A phenylalanine on a loop is the landmark of this site on a Streptomyces anti-sigma factor antagonist. The site also holds acidic residues, an arginine and several helical leucines.

Target sequence: MAAEDAPEAEAAGTEHRGPHVVRVSGEMDLDHAGALRETLAAALARAPEGAEIIVDLRNSSFCDSAGLNTLLDARRQAVRTGHVLRLAAPSHQLLRLLELTGSGGSFPLDATVPG

Starting design, an 88-residue minibinder: PNPYMVKKIKKLFRKARKKGDVDEEIVEEFKKVGSIKEFKKFLKEVLKFAPNEEHKEEGLEKLESTDDPKTIFPLILAMSGLIDRMFP

Folding the sequences together gives this model.
Amino acid sequence: MAAEDAPEAEAAGTEHRGPHVVRVSGEMDLDHAGALRETLAAALARAPEGAEIIVDLRNSSFCDSAGLNTLLDARRQAVRTGHVLRLAAPSHQLLRLLELTGSGGSFPLDATVPG
Amino acid sequence: PNPYMVKKIKKLFRKARKKGDVDEEIVEEFKKVGSIKEFKKFLKEVLKFAPNEEHKEEGLEKLESTDDPKTIFPLILAMSGLIDRMFP
Repeated sequence: MAAEDAPEAEAAGTEHRGPHVVRVSGEMDLDHAGALRETLAAALARAPEGAEIIVDLRNSSFCDSAGLNTLLDARRQAVRTGHVLRLAAPSHQLLRLLELTGSGGSFPLDATVPG
Repeated sequence: PNPYMVKKIKKLFRKARKKGDVDEEIVEEFKKVGSIKEFKKFLKEVLKFAPNEEHKEEGLEKLESTDDPKTIFPLILAMSGLIDRMFP
């Protein structure tokens, strides 16, 4: 039922075909990039055809270049498998990082986590 | 790179990570550690080891184009994982 995250996140969603939500708690940085990558890959692999995957960032206040690369790799995988990967509630720091790296158009963004 | 500067920068990473922002308070804290010129020199050294060539080129271009603390300090923060590996 719903996506599973590495130890810092849990799947959220209804049992019946709402957006697949991957909750991230803590930092998306070099030390955590491997776990984040595995979690996003698993979520995409389990997602029904055409499903959107929402990365819930309410409890993730920091993303470094390794974290960003992990998100971009997951986006590339999503495109290959016909999914859309969305970022919900990104920190201002992540928004700035996306801008500074020329990646501002790479993800659909939501200011809040869809209810 | 100056070990004292690196030590202070790492301390500021923790504060900025918790805020999720490089706001005016964080900018003023960075300014107490060193000049923009010193930070640009440091960041150029770090970027030499960045594994993503496109991010490396973009970072170097931004460093050449501006002295704006609101650009420079977020870039230093973005390299925090690499900096931690380079200067344990």

All structures and binding outcomes here come from computation, not measurement.

In the starting model, binder Arg17 and Leu77 rest against that phenylalanine, Phe62. The binder's helix 5 stretches from target Arg96 and Leu100 to Leu30 and Asp31, while helix 4 meets target Leu68, Leu100 and Thr101. Each trial makes one binder mutation in the parent, the best design so far.

## Trial 1: H55L

H55L, in helix 4, is predicted to boost binding. Histidine lies against target Leu68; leucine keeps that contact and also reaches Thr101, so a nonpolar side chain probably suits this patch. The gain comes despite the loss of binder Arg85's salt bridge to target Asp31. This variant becomes the parent.

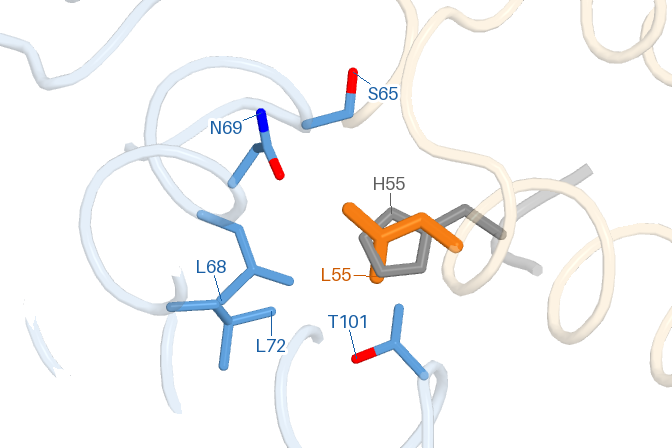
H55L, with the old side chain gray, the new one orange, and target residues including Leu68 and Thr101 blue. Here and below, any dashes link polar atoms that lie close in one sampled model; the discussion ignores those that don't recur across predictions.

## Trial 2: K70Y

K70Y, in helix 5, scores level with the parent and is not kept. Lysine and tyrosine make the same backbone hydrogen bond to target Arg96, which may be why the side chain matters little.

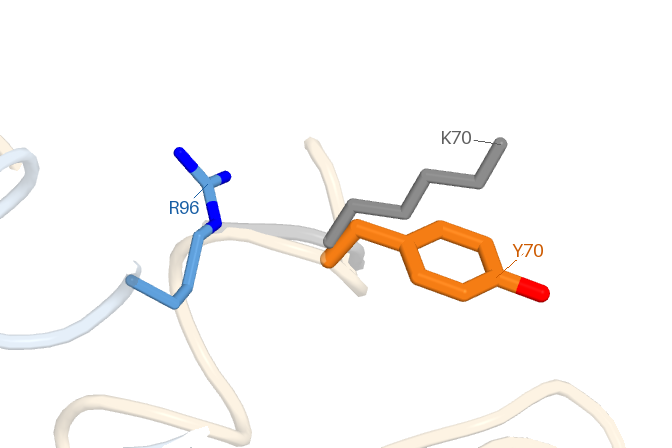
K70Y beside target Arg96.

## Trial 3: A78L

A78L scores far below the parent. This helix 5 alanine touches target Leu97 and hydrogen-bonds to Ser65, backbone to backbone. With leucine, the binder cannot be placed reliably, so there are no new contacts to read. Backbones this close plausibly leave little room for bulk.

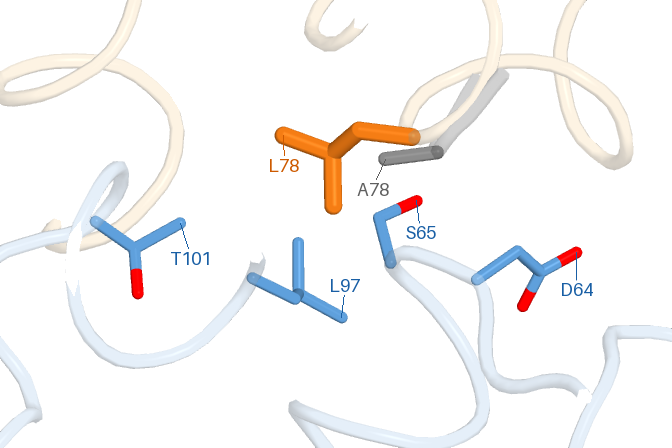
A78L among target Asp64, Ser65, Leu97 and Thr101.

## Trial 4: L75I

L75I, also in helix 5, is predicted to diminish binding. Both isomers touch target Leu100, but two hydrogen bonds disappear elsewhere: binder Arg17 to target Ser61, and binder Gly20 to target Gln93. Isoleucine branches nearer the backbone and may shift how the helix sits.

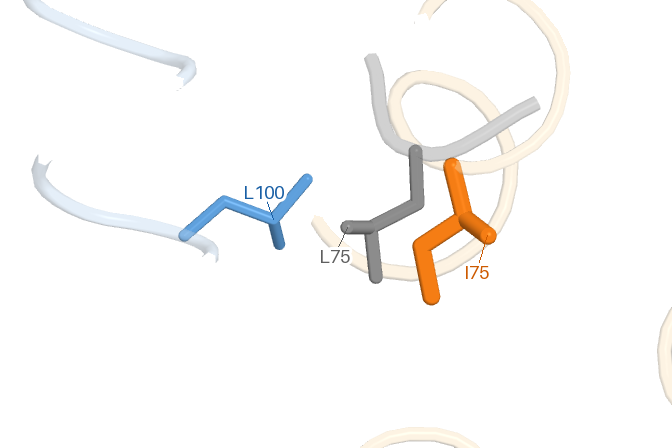
L75I next to target Leu100.

## Trial 5: L77H

With L77H, the design scores far below the parent. Histidine still meets target Phe62 from helix 5, but hydrogen bonds to target Ser61, Gln93 and Arg96 are lost, and new contacts elsewhere do not compensate. The polar ring is probably a poorer partner for phenylalanine than leucine is.

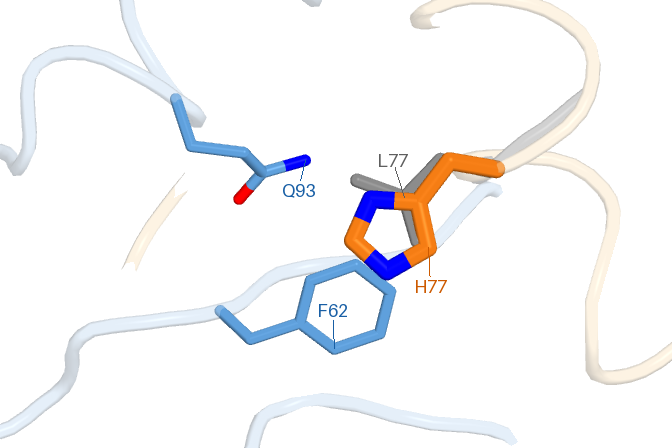
L77H with target Phe62 and Gln93.

## Trial 6: P74E

P74E scores above the parent. Like proline, glutamate lies against target Arg96 and Leu100, and it adds a salt bridge to the arginine. Farther along helix 5, binder Gly81 gains a backbone hydrogen bond to target Asp64, and Arg85 pairs with Asp31 again. Charge pairing is a likely cause, though removing proline may also let the helix settle differently. The parent is now H55L+P74E.

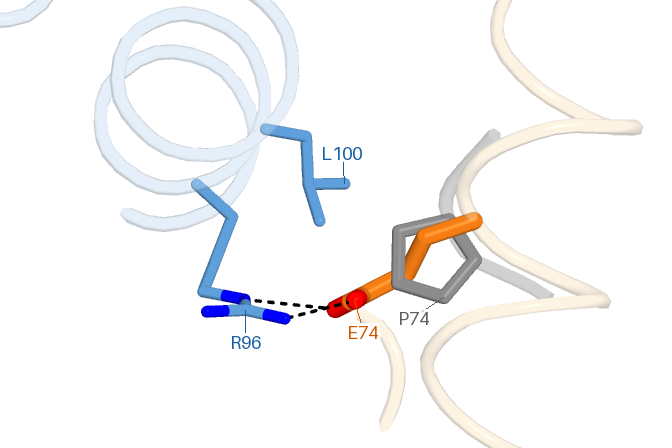
P74E alongside target Arg96 and Leu100.

## Trial 7: R17L

R17L, in helix 1, is predicted to diminish binding sharply. Arginine forms salt bridges with target Glu27 and Asp29 and a backbone hydrogen bond with Ser61. Leucine preserves the packing against Glu27 and Phe62 but none of these polar links, suggesting that this acidic edge needs a positive partner.

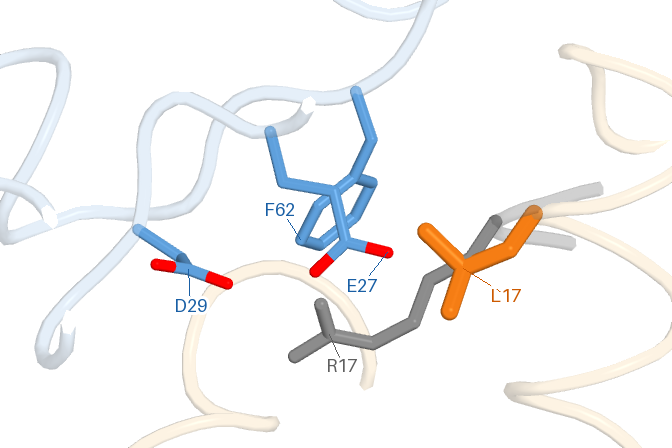
R17L near target Glu27, Asp29 and Phe62.

## Trial 8: A78I

A78I scores far below the parent. Isoleucine retains alanine's bonds to target Ser65 and adds contact with Leu97, but the binder loses hydrogen bonds to target Asp64 and Gln93. As with leucine here, the extra bulk may wedge the surfaces apart.

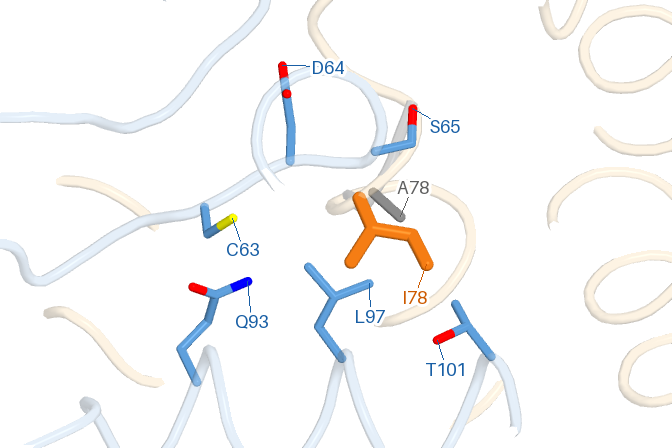
A78I amid target residues including Asp64, Ser65, Gln93 and Leu97.

## Trial 9: E58S

E58S leaves predicted binding essentially unchanged, so the parent stays. Serine touches target Thr101 from helix 4 just as glutamate does, and the charge appears dispensable.

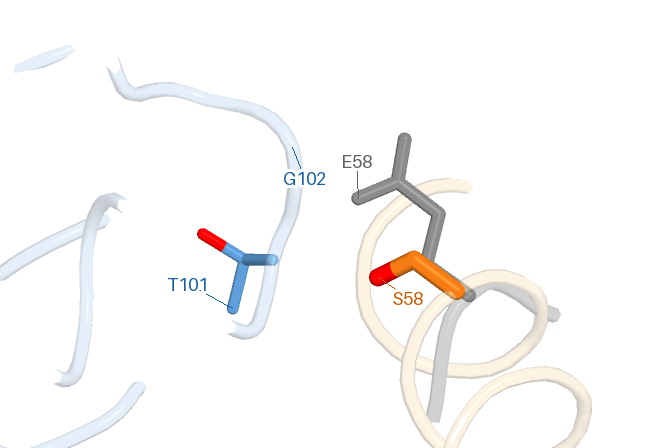
E58S by target Thr101 and Gly102.

## Trial 10: R85P

R85P, late in helix 5, scores below the parent. Arginine leans on target Leu30 and pairs with Asp31, whereas proline makes no lasting contact. Since the salt bridge is also lost in trial 1, which improves the design, the cost may lie more in lost packing or a disturbed helix.

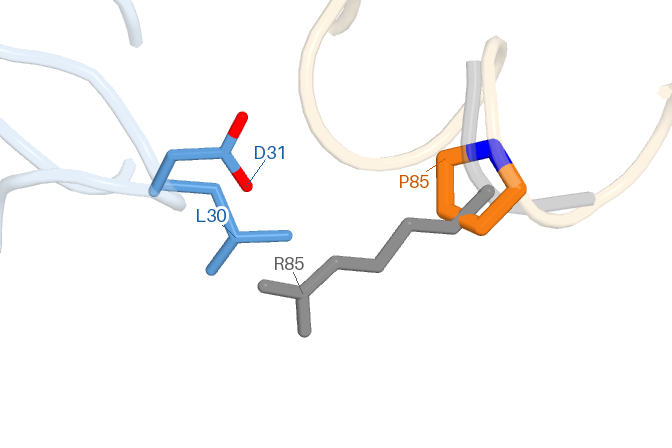
R85P with target Leu30 and Asp31.

## Trial 11: F13L

F13L scores on a par with the parent and is set aside. Neither side chain at this helix 1 position steadily engages the target, which fits the neutral result.

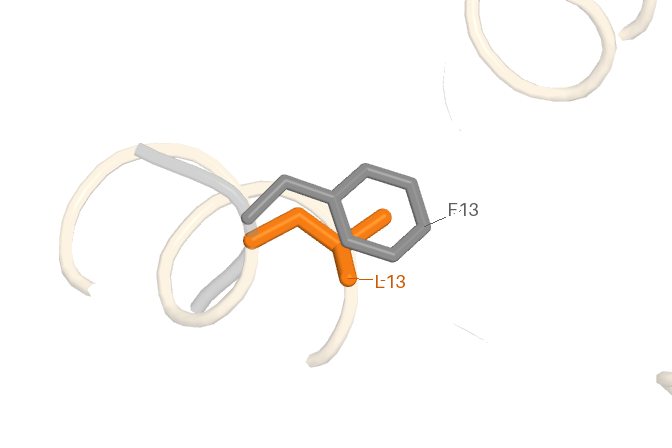
F13L, with no target residue near enough to draw.

## Trial 12: E74L

E74L is predicted to diminish binding. Leucine still touches target Arg96 but gives up the salt bridge and the contact with Leu100. Binder Asp21 pairs with Arg96 instead, without making up the difference. Glutamate thus outranks both proline and leucine, strengthening the case that its charge matters.

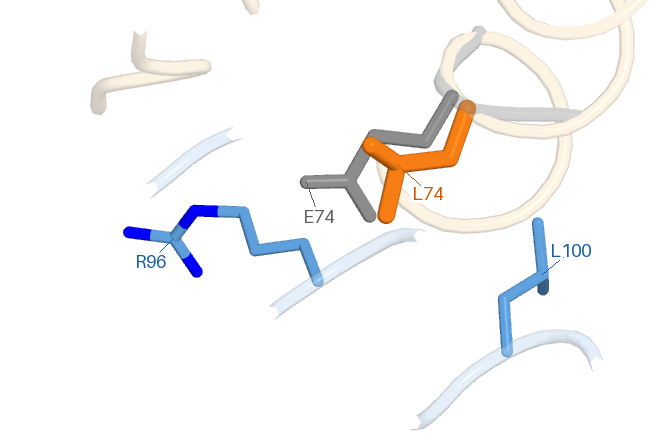
E74L beside target Arg96 and Leu100.

## Trial 13: S80H

S80H makes no appreciable difference to predicted binding and is not carried forward. This helix 5 serine only grazes target Phe62 and Asp64. Histidine sits more fully against Phe62, but binder Arg17 loses its salt bridge to target Asp29, so the effects may cancel.

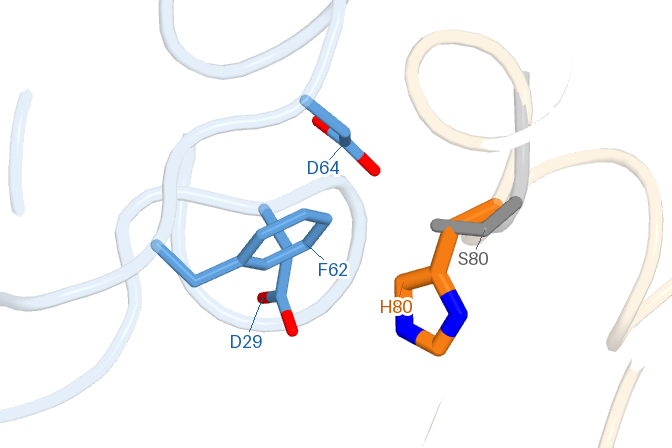
S80H near target Asp29, Phe62 and Asp64.

## Trial 14: G59I

G59I is predicted to boost binding. Glycine has no steady contact with the target, and isoleucine merely brushes Thr101, while binder Leu75 regains contact with target Leu100 and the Asp29 salt bridge drops out. These contacts hardly explain the gain; replacing a flexible glycine may steady helix 4. The mutation joins the parent.

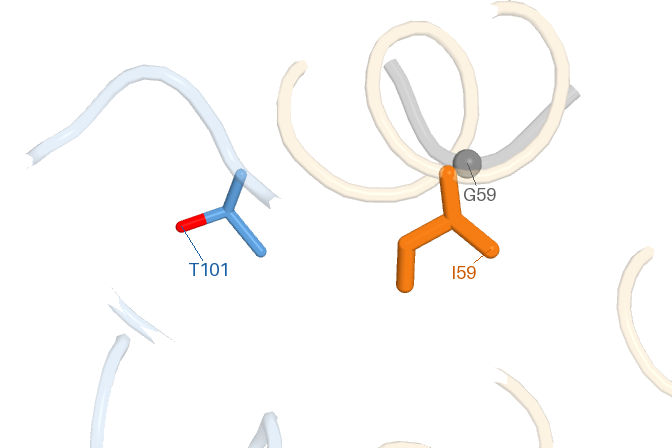
G59I next to target Thr101.

## Trial 15: G81P

G81P scores far below the parent. Proline touches target Leu30, Asp64 and Ala66, but glycine's backbone hydrogen bond to Asp64 is gone, as are the binder's bonds to Ser61 and Gln93. Proline lacks an amide hydrogen to donate, and its ring may distort helix 5.

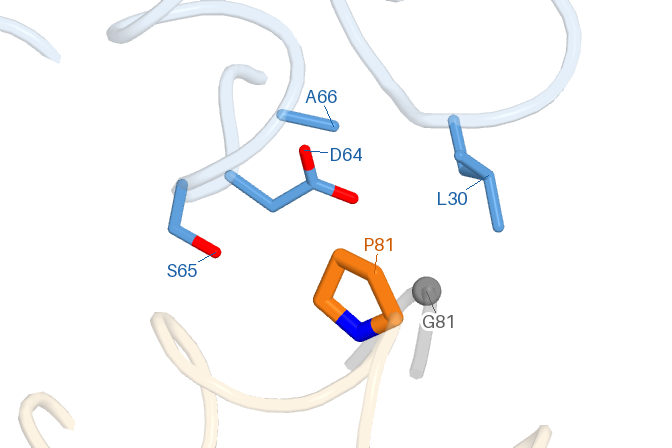
G81P among target Leu30, Asp64, Ser65 and Ala66.

## Trial 16: D84F

With D84F, the design scores about the same as the parent, which is retained. Neither aspartate nor phenylalanine holds a target contact from this helix 5 position, so the ring apparently finds nothing to pack against.

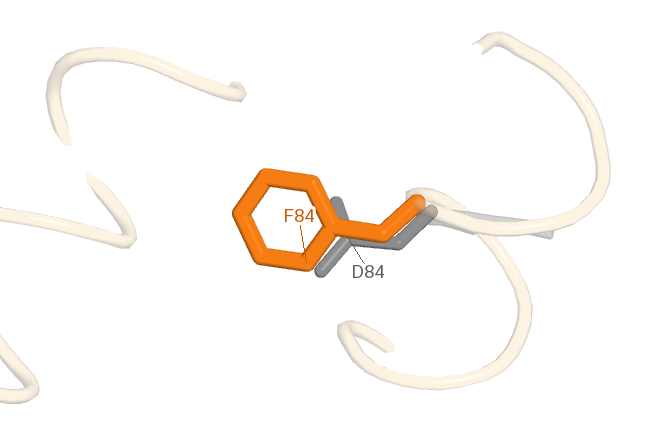
D84F, with no target residue within drawing range.

## What the target wants

The best design is H55L+G59I+P74E, which scores far above the start and has a confidently modelled interface.

Final sequence: PNPYMVKKIKKLFRKARKKGDVDEEIVEEFKKVGSIKEFKKFLKEVLKFAPNEELKEEILEKLESTDDPKTIFELILAMSGLIDRMFP

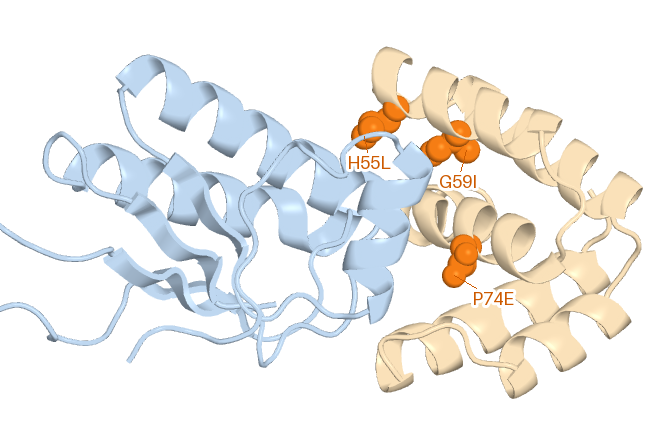
The final complex, with the target pale blue, the binder pale orange and the H55L, G59I and P74E side chains as orange spheres.

The predictions favor nonpolar packing flanked by matched charges. On the binder, that means leucine at 77 against target Phe62, at 75 against Leu100, and at 55 against Leu68 and Thr101. It also means arginine at 17 for the acidic edge around target Glu27, glutamate at 74 for Arg96, and arginine at 85 beside Leu30 and Asp31. Isoleucine is preferred to glycine at binder position 59, perhaps for the sake of the fold.

Where helix 5 passes target Asp64 and Ser65, the models favor the small binder residues Ala78 and Gly81. They disfavor bulk at 78, proline at 81 or 85, histidine at 77, isoleucine at 75, and leucine in place of the charges at 17 or 74. The backbone bond from binder Gly20 to target Gln93 is worth watching, since many lower-scoring variants lose it. Binder positions 13, 58, 70, 80 and 84 each tolerate the one substitution tried, with no predicted gain.